The starting design is a 126-residue nanobody directed at a phosphopantetheine-binding protein from Pseudomonadota, possibly one domain of it.

Target: METLELLQEFIKRRVPNPPENVTLESKLEEVGVDSLTLLDLMFDMEDKFGVRMPDDLPRPETVGELIEIFEKLKPADAAIPNE

Starting design: QVQLQESGGGLVQAGGSLTLSCAVSGLLFILFAMGWFRQAPGKEREFVAAIDARGRSTYYTDSVKGRFTISRDNAKNTVFLQMNSLKPEDTAVYYCAAQRARRDGVGLGPEDYKYWGQGTQVTVSS

The predicted pose of the binder on its target:
């Protein structure tokens, strides 16, 4: 499953009227991901991947930046490379 | 570099007010619960107040309830301690501290906090 598709699913669960066209350039606040939603997404991704996010990540502002964080955290053994 | 920088300490008369600030850098601030501790000379560092990462749950030691208010501004990576009705027994070095957010609550002991500031002196004269 692509990381963007996974993120879109999490946004649909937590945002009542998610935007139809979420792209890598979309700003997180504009798609309905405020700081509280972002914390919940990060917990969900940690649970999904069985990992812990680093303490020192920069705060992501766009969907693409958030995806970059999640791609670095994905377990290598979960991937046949599909990126 | 992780840095927690306290400011706003000083000398104040009993009954007065101070606001402490703690600017946090080098952490993804929204992932952290924040706390304030204090240490008077010759005493152990004691818990004062904490706020969860969401800013919804706050915790206070009994001696400051109703007088102190913890808050956070996630846009500015800053946690605050508003101290009202100050008493001489509030005199201490005040420390800002950060712990990684957990689903199951906020630790209130110093052993629960990984990152610490250098402290700011608060002196309350009688």
């Amino acid at each position: 499953m692509e990381t963007l598709e996974l993120l879109q699913e999490f946004i649909k669960r937590r945002v009542p009227n998610p935007p139809e066209n979420v792209t890598l350039e979309s700003k997180l606040e504009e798609v309905g991901v405020d700081s509280l939603t972002l914390l919940d997404l990060m917990f969900d991704m940690e649970d999904k991947f069985g990992v812990r996010m680093p303490d020192d990540l920069p705060r992501p502002e766009t969907v693409g930046e958030l995806i970059e964080i999640f791609e670095k955290l994905k377990p290598a053994d979960a991937a046949i490379p599909n990126e | 570099q992780v840095q927690l920088q306290e400011s706003g300490g000083g000398l104040v008369q009993a009954g007065g007010s101070l606001t402490l600030s703690c600017a946090v850098s080098g952490l993804l601030f929204i992932l952290f619960a924040m706390g304030w501790f204090r240490q008077a000379p010759g005493k152990e560092r004691e818990f004062v107040a904490a706020i969860d990462a969401r800013g919804r749950s706050t915790y206070y030691t009994d001696s400051v309830k109703g007088r102190f208010t913890i808050s956070r501004d996630n846009a500015k990576n800053t946690v605050f301690l508003q101290m009202n009705s100050l008493k001489p027994e509030d005199t201490a070095v005040y420390y800002c501290a950060a712990q990684r957010a957990r689903r199951d609550g906020v630790g209130l002991g110093p052993e629960d906090y990984k990152y610490w500031g250098q402290g700011t002196q608060v002196t309350v004269s009688s």

Numbering runs sequentially along each chain, without an antibody scheme. The binder's CDR1 lies against the target's L38, M42 and D55–R59 loop. R54 in CDR2 pairs with target D40, while CDR3 offers basic side chains to target D44, E46, D47 and D55.

Every structure and binding outcome here is computed, not measured. Each variant is compared with the parent, the best design so far.

## Variant 1

Do R100A, A101W and R103N, all in CDR3, loosen the binder's hold?

Prediction: Yes, greatly. No reliable pose emerges. In the parent, R100 forms salt bridges with target E46 and D55, and R103 with D44 and D47. Removing both charges may be costly, as may putting tryptophan where alanine only grazes target F43.

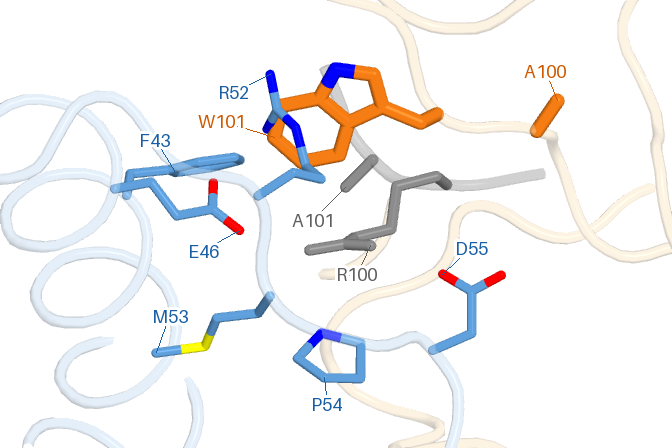
A101W and R100A laid onto the parent's pose near target F43, E46 and D55, with old side chains gray, new ones orange and target residues blue. Throughout, dashed lines are the polar contacts of just the one model drawn; the discussion ignores those that don't recur across predictions.

## Variant 2

How would you characterise binding after L31M in CDR1 and D104S in CDR3?

Prediction: Improved. Methionine keeps leucine's contact with target M42 and reaches M53 too, although binder L28 loses M42. A longer, flexible side chain plausibly suits this hydrophobic patch. Position 104 has no stable contact either way, but its contribution cannot be excluded. Both edits are carried forward.

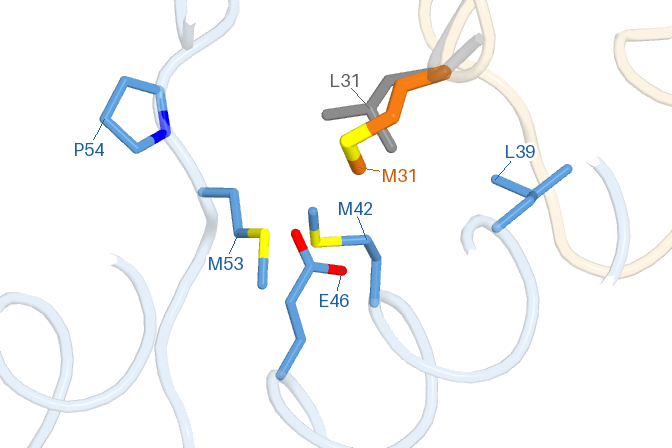
L31M beside target M42 and M53.

## Variant 3

If you tried A53P and S57T in CDR2, what would you anticipate?

Prediction: A decline. Proline rests against target L39, which alanine only brushes, and position 57 stays off the target. The contacts do not explain the loss, and the parent stays.

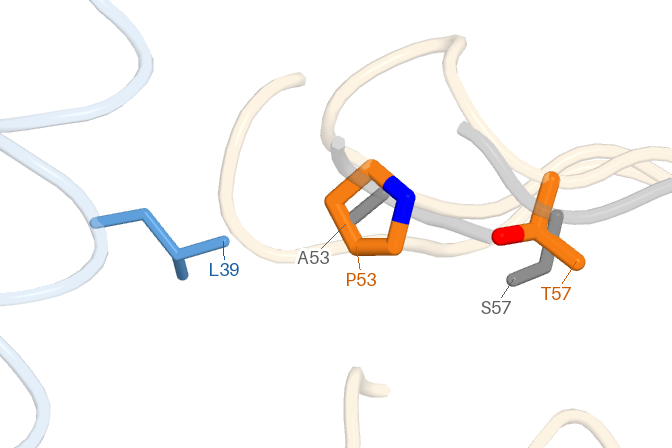
A53P and S57T near target L39.

## Variant 4

Does L28F in CDR1, with R103H and G105D in CDR3, weaken the grip?

Prediction: No, it becomes firmer. F28 keeps the backbone hydrogen bond to target D55 and the contacts with L57 and R59, and adds M42 and P60. H103 stays against target F43 but gives up arginine's bonds to F43, D44 and D47. D105 makes no lasting contact.

Elsewhere, binder I30 gains target L39, M31 gains F43 and framework N74 meets S35, while R54 leaves L39. Broader nonpolar contact may outweigh the lost salt bridges. All three edits join the parent.

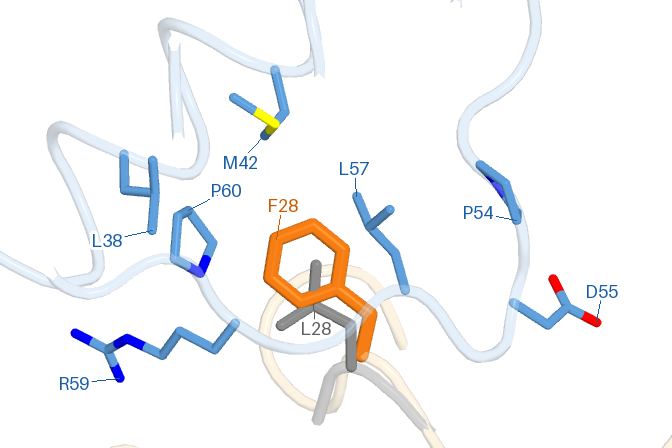
L28F among target M42, L57, R59 and P60.

## Variant 5

How would you describe binding with F28Y in CDR1 and A101L and R102A in CDR3?

Prediction: Severely impaired, with no dependable pose. The parent's R102 lies against target F43 and pairs with E46 and D47, which alanine cannot reproduce. That is a plausible cause, though the added bulk at 28 and 101 may also matter.

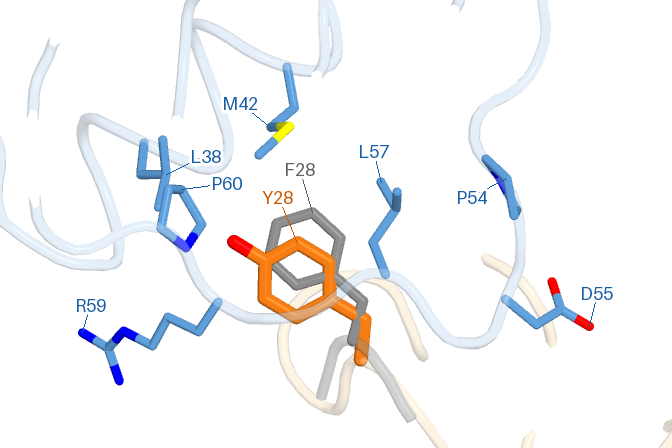
F28Y near target M42, L57 and P60.

## Variant 6

What would you expect from I30F and M31V in CDR1 with R100H in CDR3?

Prediction: A steep decline. The binder cannot be placed with confidence. Valine is shorter than M31, which spans target L39, M42, F43 and M53, and mostly neutral histidine is unlikely to keep R100's salt bridges. Phenylalanine might also crowd target L38 and L39.

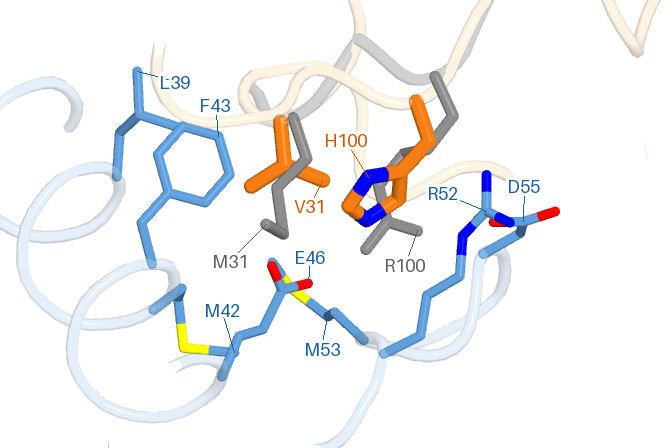
R100H and M31V near target M42, E46, M53 and D55.

## Variant 7

Do F28L and M31W in CDR1, with R54L in CDR2, reduce the hold?

Prediction: Yes, sharply. With no trustworthy pose, we can only infer why. The edits shrink one hydrophobic anchor, enlarge its neighbour and remove the charge that pairs with target D40.

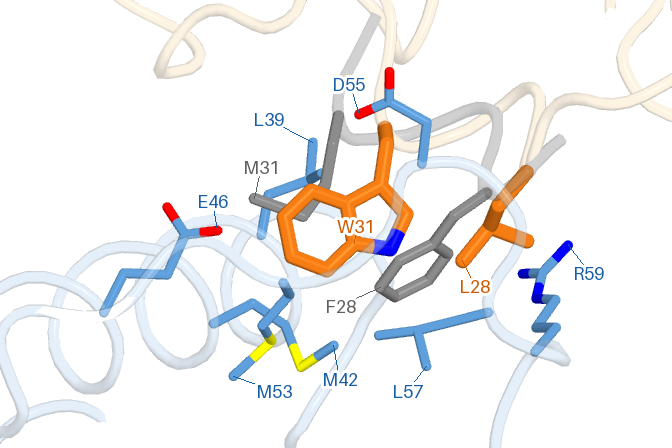
F28L and M31W near target M42, M53 and L57.

## Variant 8

How would you characterise the outcome of F28L, M31L and H103R, which restore starting residues in CDR1 and CDR3?

Prediction: Greatly impaired binding. R103 regains its salt bridges to target D44 and D47, but L28 loses P60 and L31 keeps only M42. Binder I30 also leaves target L39, and N74 leaves S35. The recovered charge pairs apparently cannot make up for the thinner contact elsewhere.

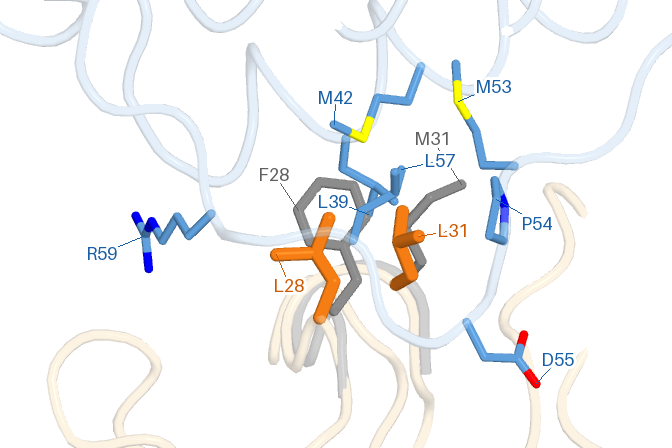
F28L and M31L beside target M42, M53 and L57.

## Variant 9

Suppose you tried L27V in CDR1 and R54Q in CDR2: what would follow?

Prediction: A large decline. Leucine sits against target D55, whereas the shorter valine only skims that loop. Glutamine still touches target L36 but lacks the charge for a salt bridge with D40. Either loss could be responsible.

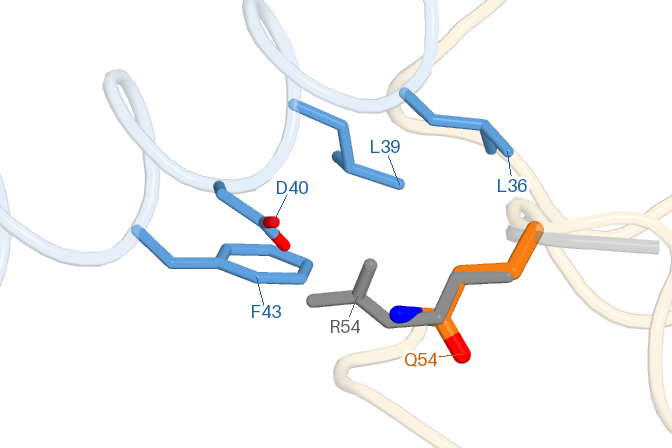
R54Q near target L36 and D40.

## Variant 10

Do L27F and R54N, at those same positions, loosen the hold?

Prediction: Yes, considerably. F27 preserves contact with target D55, but N54 loses D40 and hardly reaches L36. Binder F28 gains contact with target L38 and a backbone bond to L57, while N74 loses S35 and H103 loses F43. The missing salt bridge, shared with the previous variant, suggests that R54 matters.

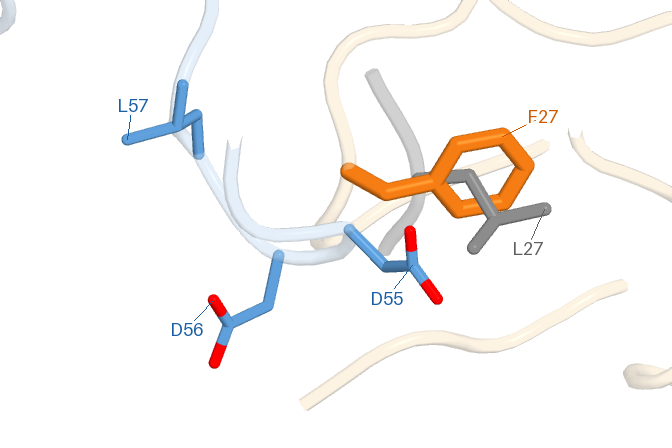
L27F beside target D55, D56 and L57.

## Variant 11

How would you describe binding after F28N and I30L in CDR1 and A53Q in CDR2?

Prediction: Much impaired. Small, polar N28 keeps the backbone bond to target D55 but loses the ring's contacts with M42, L57, R59 and P60. L30 adds target S35 as binder N74 loses it, and Q53 merely grazes L39 and F43. The backbone bond seems insufficient without side-chain packing.

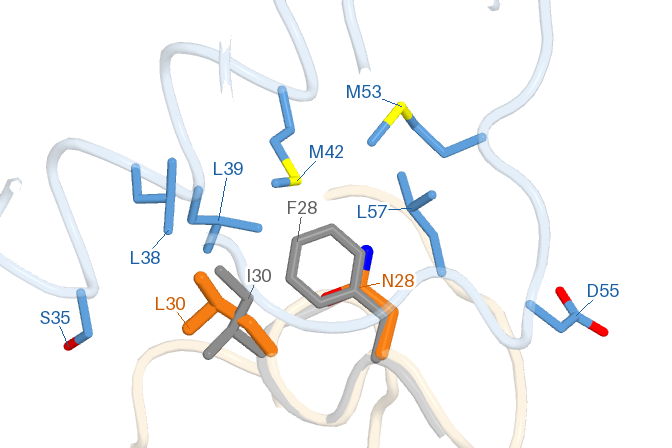
F28N and I30L near target S35, L38, M42 and L57.

## Variant 12

What would you anticipate from L27H and F28I in CDR1 with A53F in CDR2?

Prediction: A major decline, and no credible pose. Branched isoleucine may not cover the target surface from M42 to P60 as the ring does. A polar residue at 27 and a bulky one at 53 could add to the trouble.

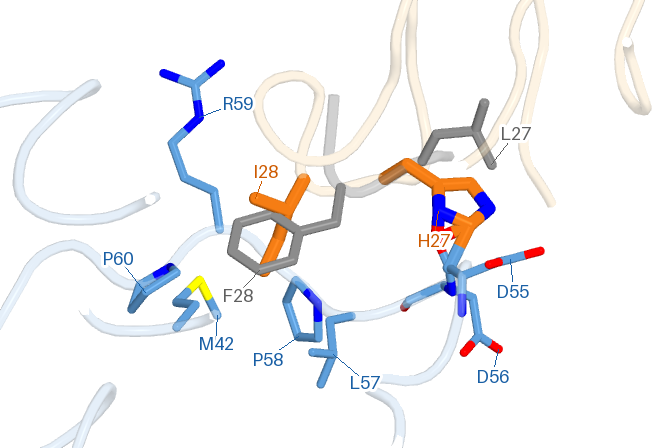
F28I and L27H near target M42, D55, L57 and P60.

## Variant 13

Do L27I in CDR1 and Y115L in CDR3 weaken the grip?

Prediction: Yes, by a wide margin. Both parent residues lean on target D55, and tyrosine also hydrogen bonds to it. I27 makes only glancing contact, and L115, which has no hydroxyl, makes none that persists. Binder F28 picks up target L38, but the reduced support around D55 probably counts for more.

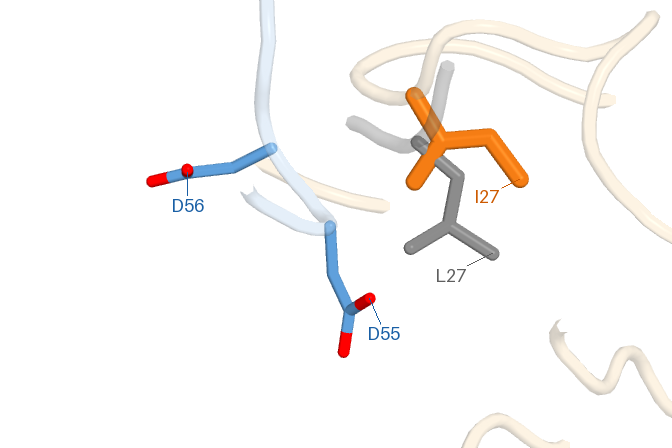
L27I beside target D55 and D56.

## Variant 14

How would you characterise binding with F28Y in CDR1 and R102K in CDR3?

Prediction: Strongly impaired. Tyrosine retains phenylalanine's contacts. Lysine, though still positive, loses the salt bridges to target E46 and D47 and scarcely meets F43. Arginine's longer reach and flat guanidinium group may be needed here, although a cost from tyrosine's hydroxyl remains possible.

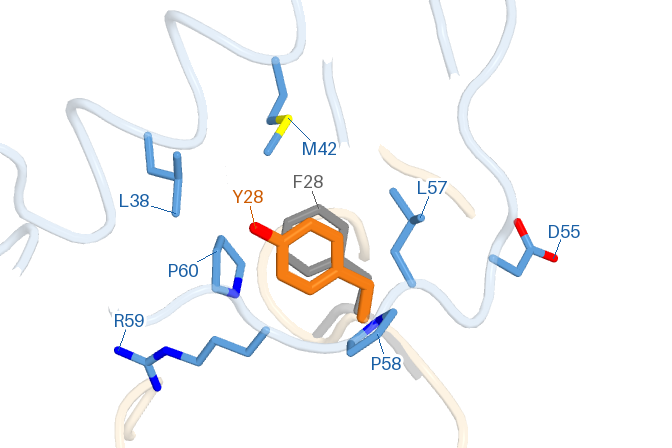
F28Y among target M42, L57, R59 and P60.

## Variant 15

If you tried I30D and M31R in CDR1, what would you expect?

Prediction: A drastic decline. No pose is convincing. The parent's residues cover target L38, L39, M42, F43 and M53, and burying charges against these nonpolar side chains is likely to be expensive.

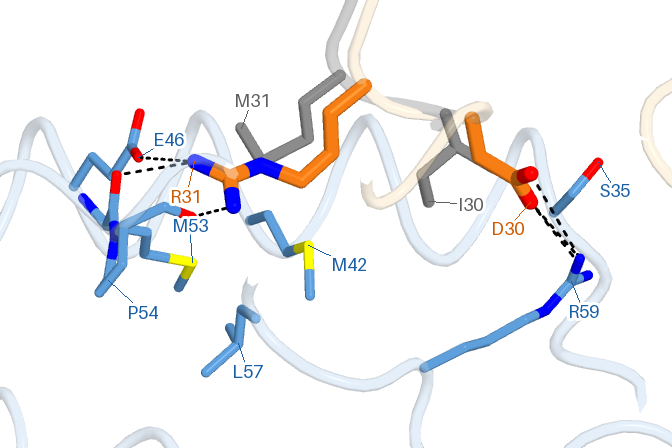
M31R and I30D near target S35, M42 and M53.

## Variant 16

Do I30L and M31F in CDR1, with D112E in CDR3, reduce the hold?

Prediction: Yes, it is reduced. F31 keeps methionine's partners and adds target L57, but L30 trades L38 and L39 for S35. Binder F28 exchanges target P60 for L38, N74 loses S35, and position 112 stays out of contact. A gain at one position may come at its neighbours' expense.

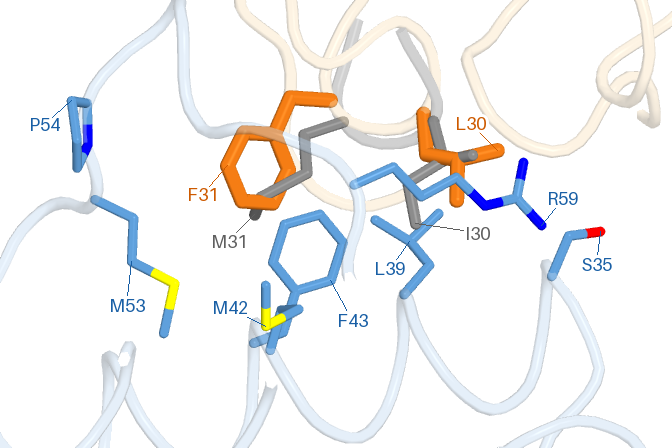
M31F and I30L near target S35, L39, M42 and M53.

## Variant 17

How would you describe the outcome of G26A and M31V in CDR1?

Prediction: Badly impaired binding. V31 only brushes target L39 and loses M42, F43 and M53, probably because it is too short. A26 loses glycine's faint contact with target D55 and D56. Binder L27 and F28 also let go of D55, suggesting that the loop shifts.

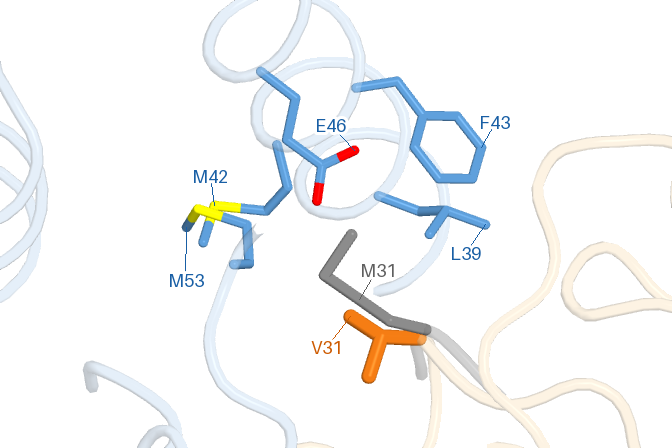
M31V near target L39, M42, F43 and M53.

## Variant 18

What would you anticipate from M31W in CDR1 with A101L and R102N in CDR3?

Prediction: A large decline. W31 keeps target L39, M42 and M53 but loses F43, which L101 approaches only loosely. N102 gives up F43 and the salt bridges to E46 and D47, and binder N74 loses S35 and R59. Every variant replacing R102 fares poorly, though none changes it alone.

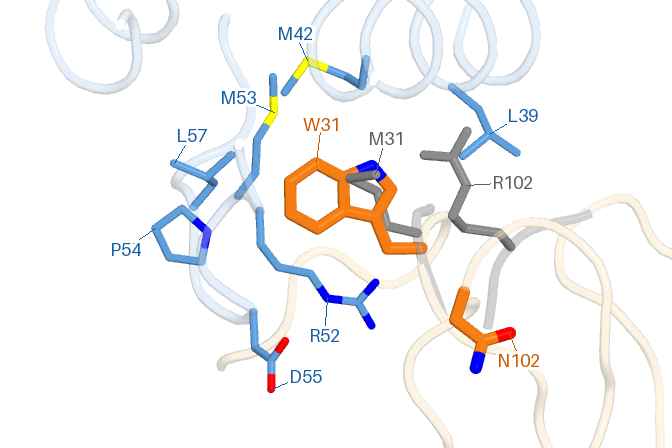
M31W and R102N near target L39, M42, R52 and M53.

## What the target wants

The best design is variant 4, carrying L28F, L31M, R103H, D104S and G105D. It is predicted to bind far better than the start, with moderate confidence in the modelled interface.

Final design: QVQLQESGGGLVQAGGSLTLSCAVSGLFFIMFAMGWFRQAPGKEREFVAAIDARGRSTYYTDSVKGRFTISRDNAKNTVFLQMNSLKPEDTAVYYCAAQRARHSDVGLGPEDYKYWGQGTQVTVSS

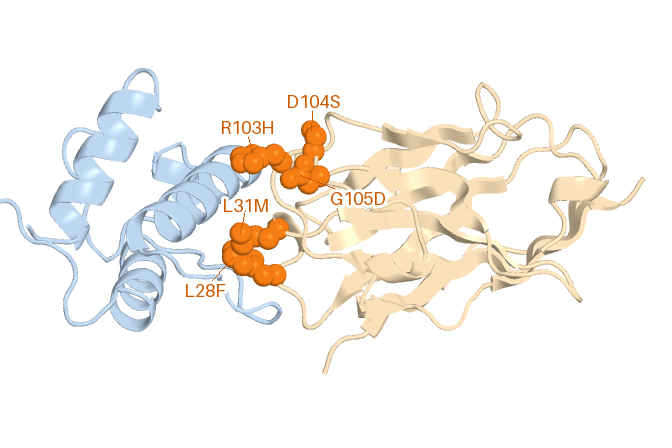
The final complex, with the target pale blue, the binder pale orange and side chains that differ from the start as orange spheres.

Since the edits come in groups, each position's preference is an inference. The predictions favor a hydrophobic CDR1: phenylalanine at 28 against target M42 and the L57–P60 loop, isoleucine at 30 against L38 and L39, and flexible methionine at 31 across L39, M42, F43 and M53.

Around this patch, they favor arginines for the target's acids: R54 for D40, R100 for E46 and D55, and R102 for E46 and D47. Binder L27, F32, K114 and Y115 also surround target D55, and framework N74 bonds to S35 and R59. At 103, histidine against target F43 appears sufficient.

The predictions argue against charged or shortened side chains in the hydrophobic patch, tryptophan at 31, weaker contact with target D55, and replacing the arginines at 54, 100 or 102, even with lysine at 102.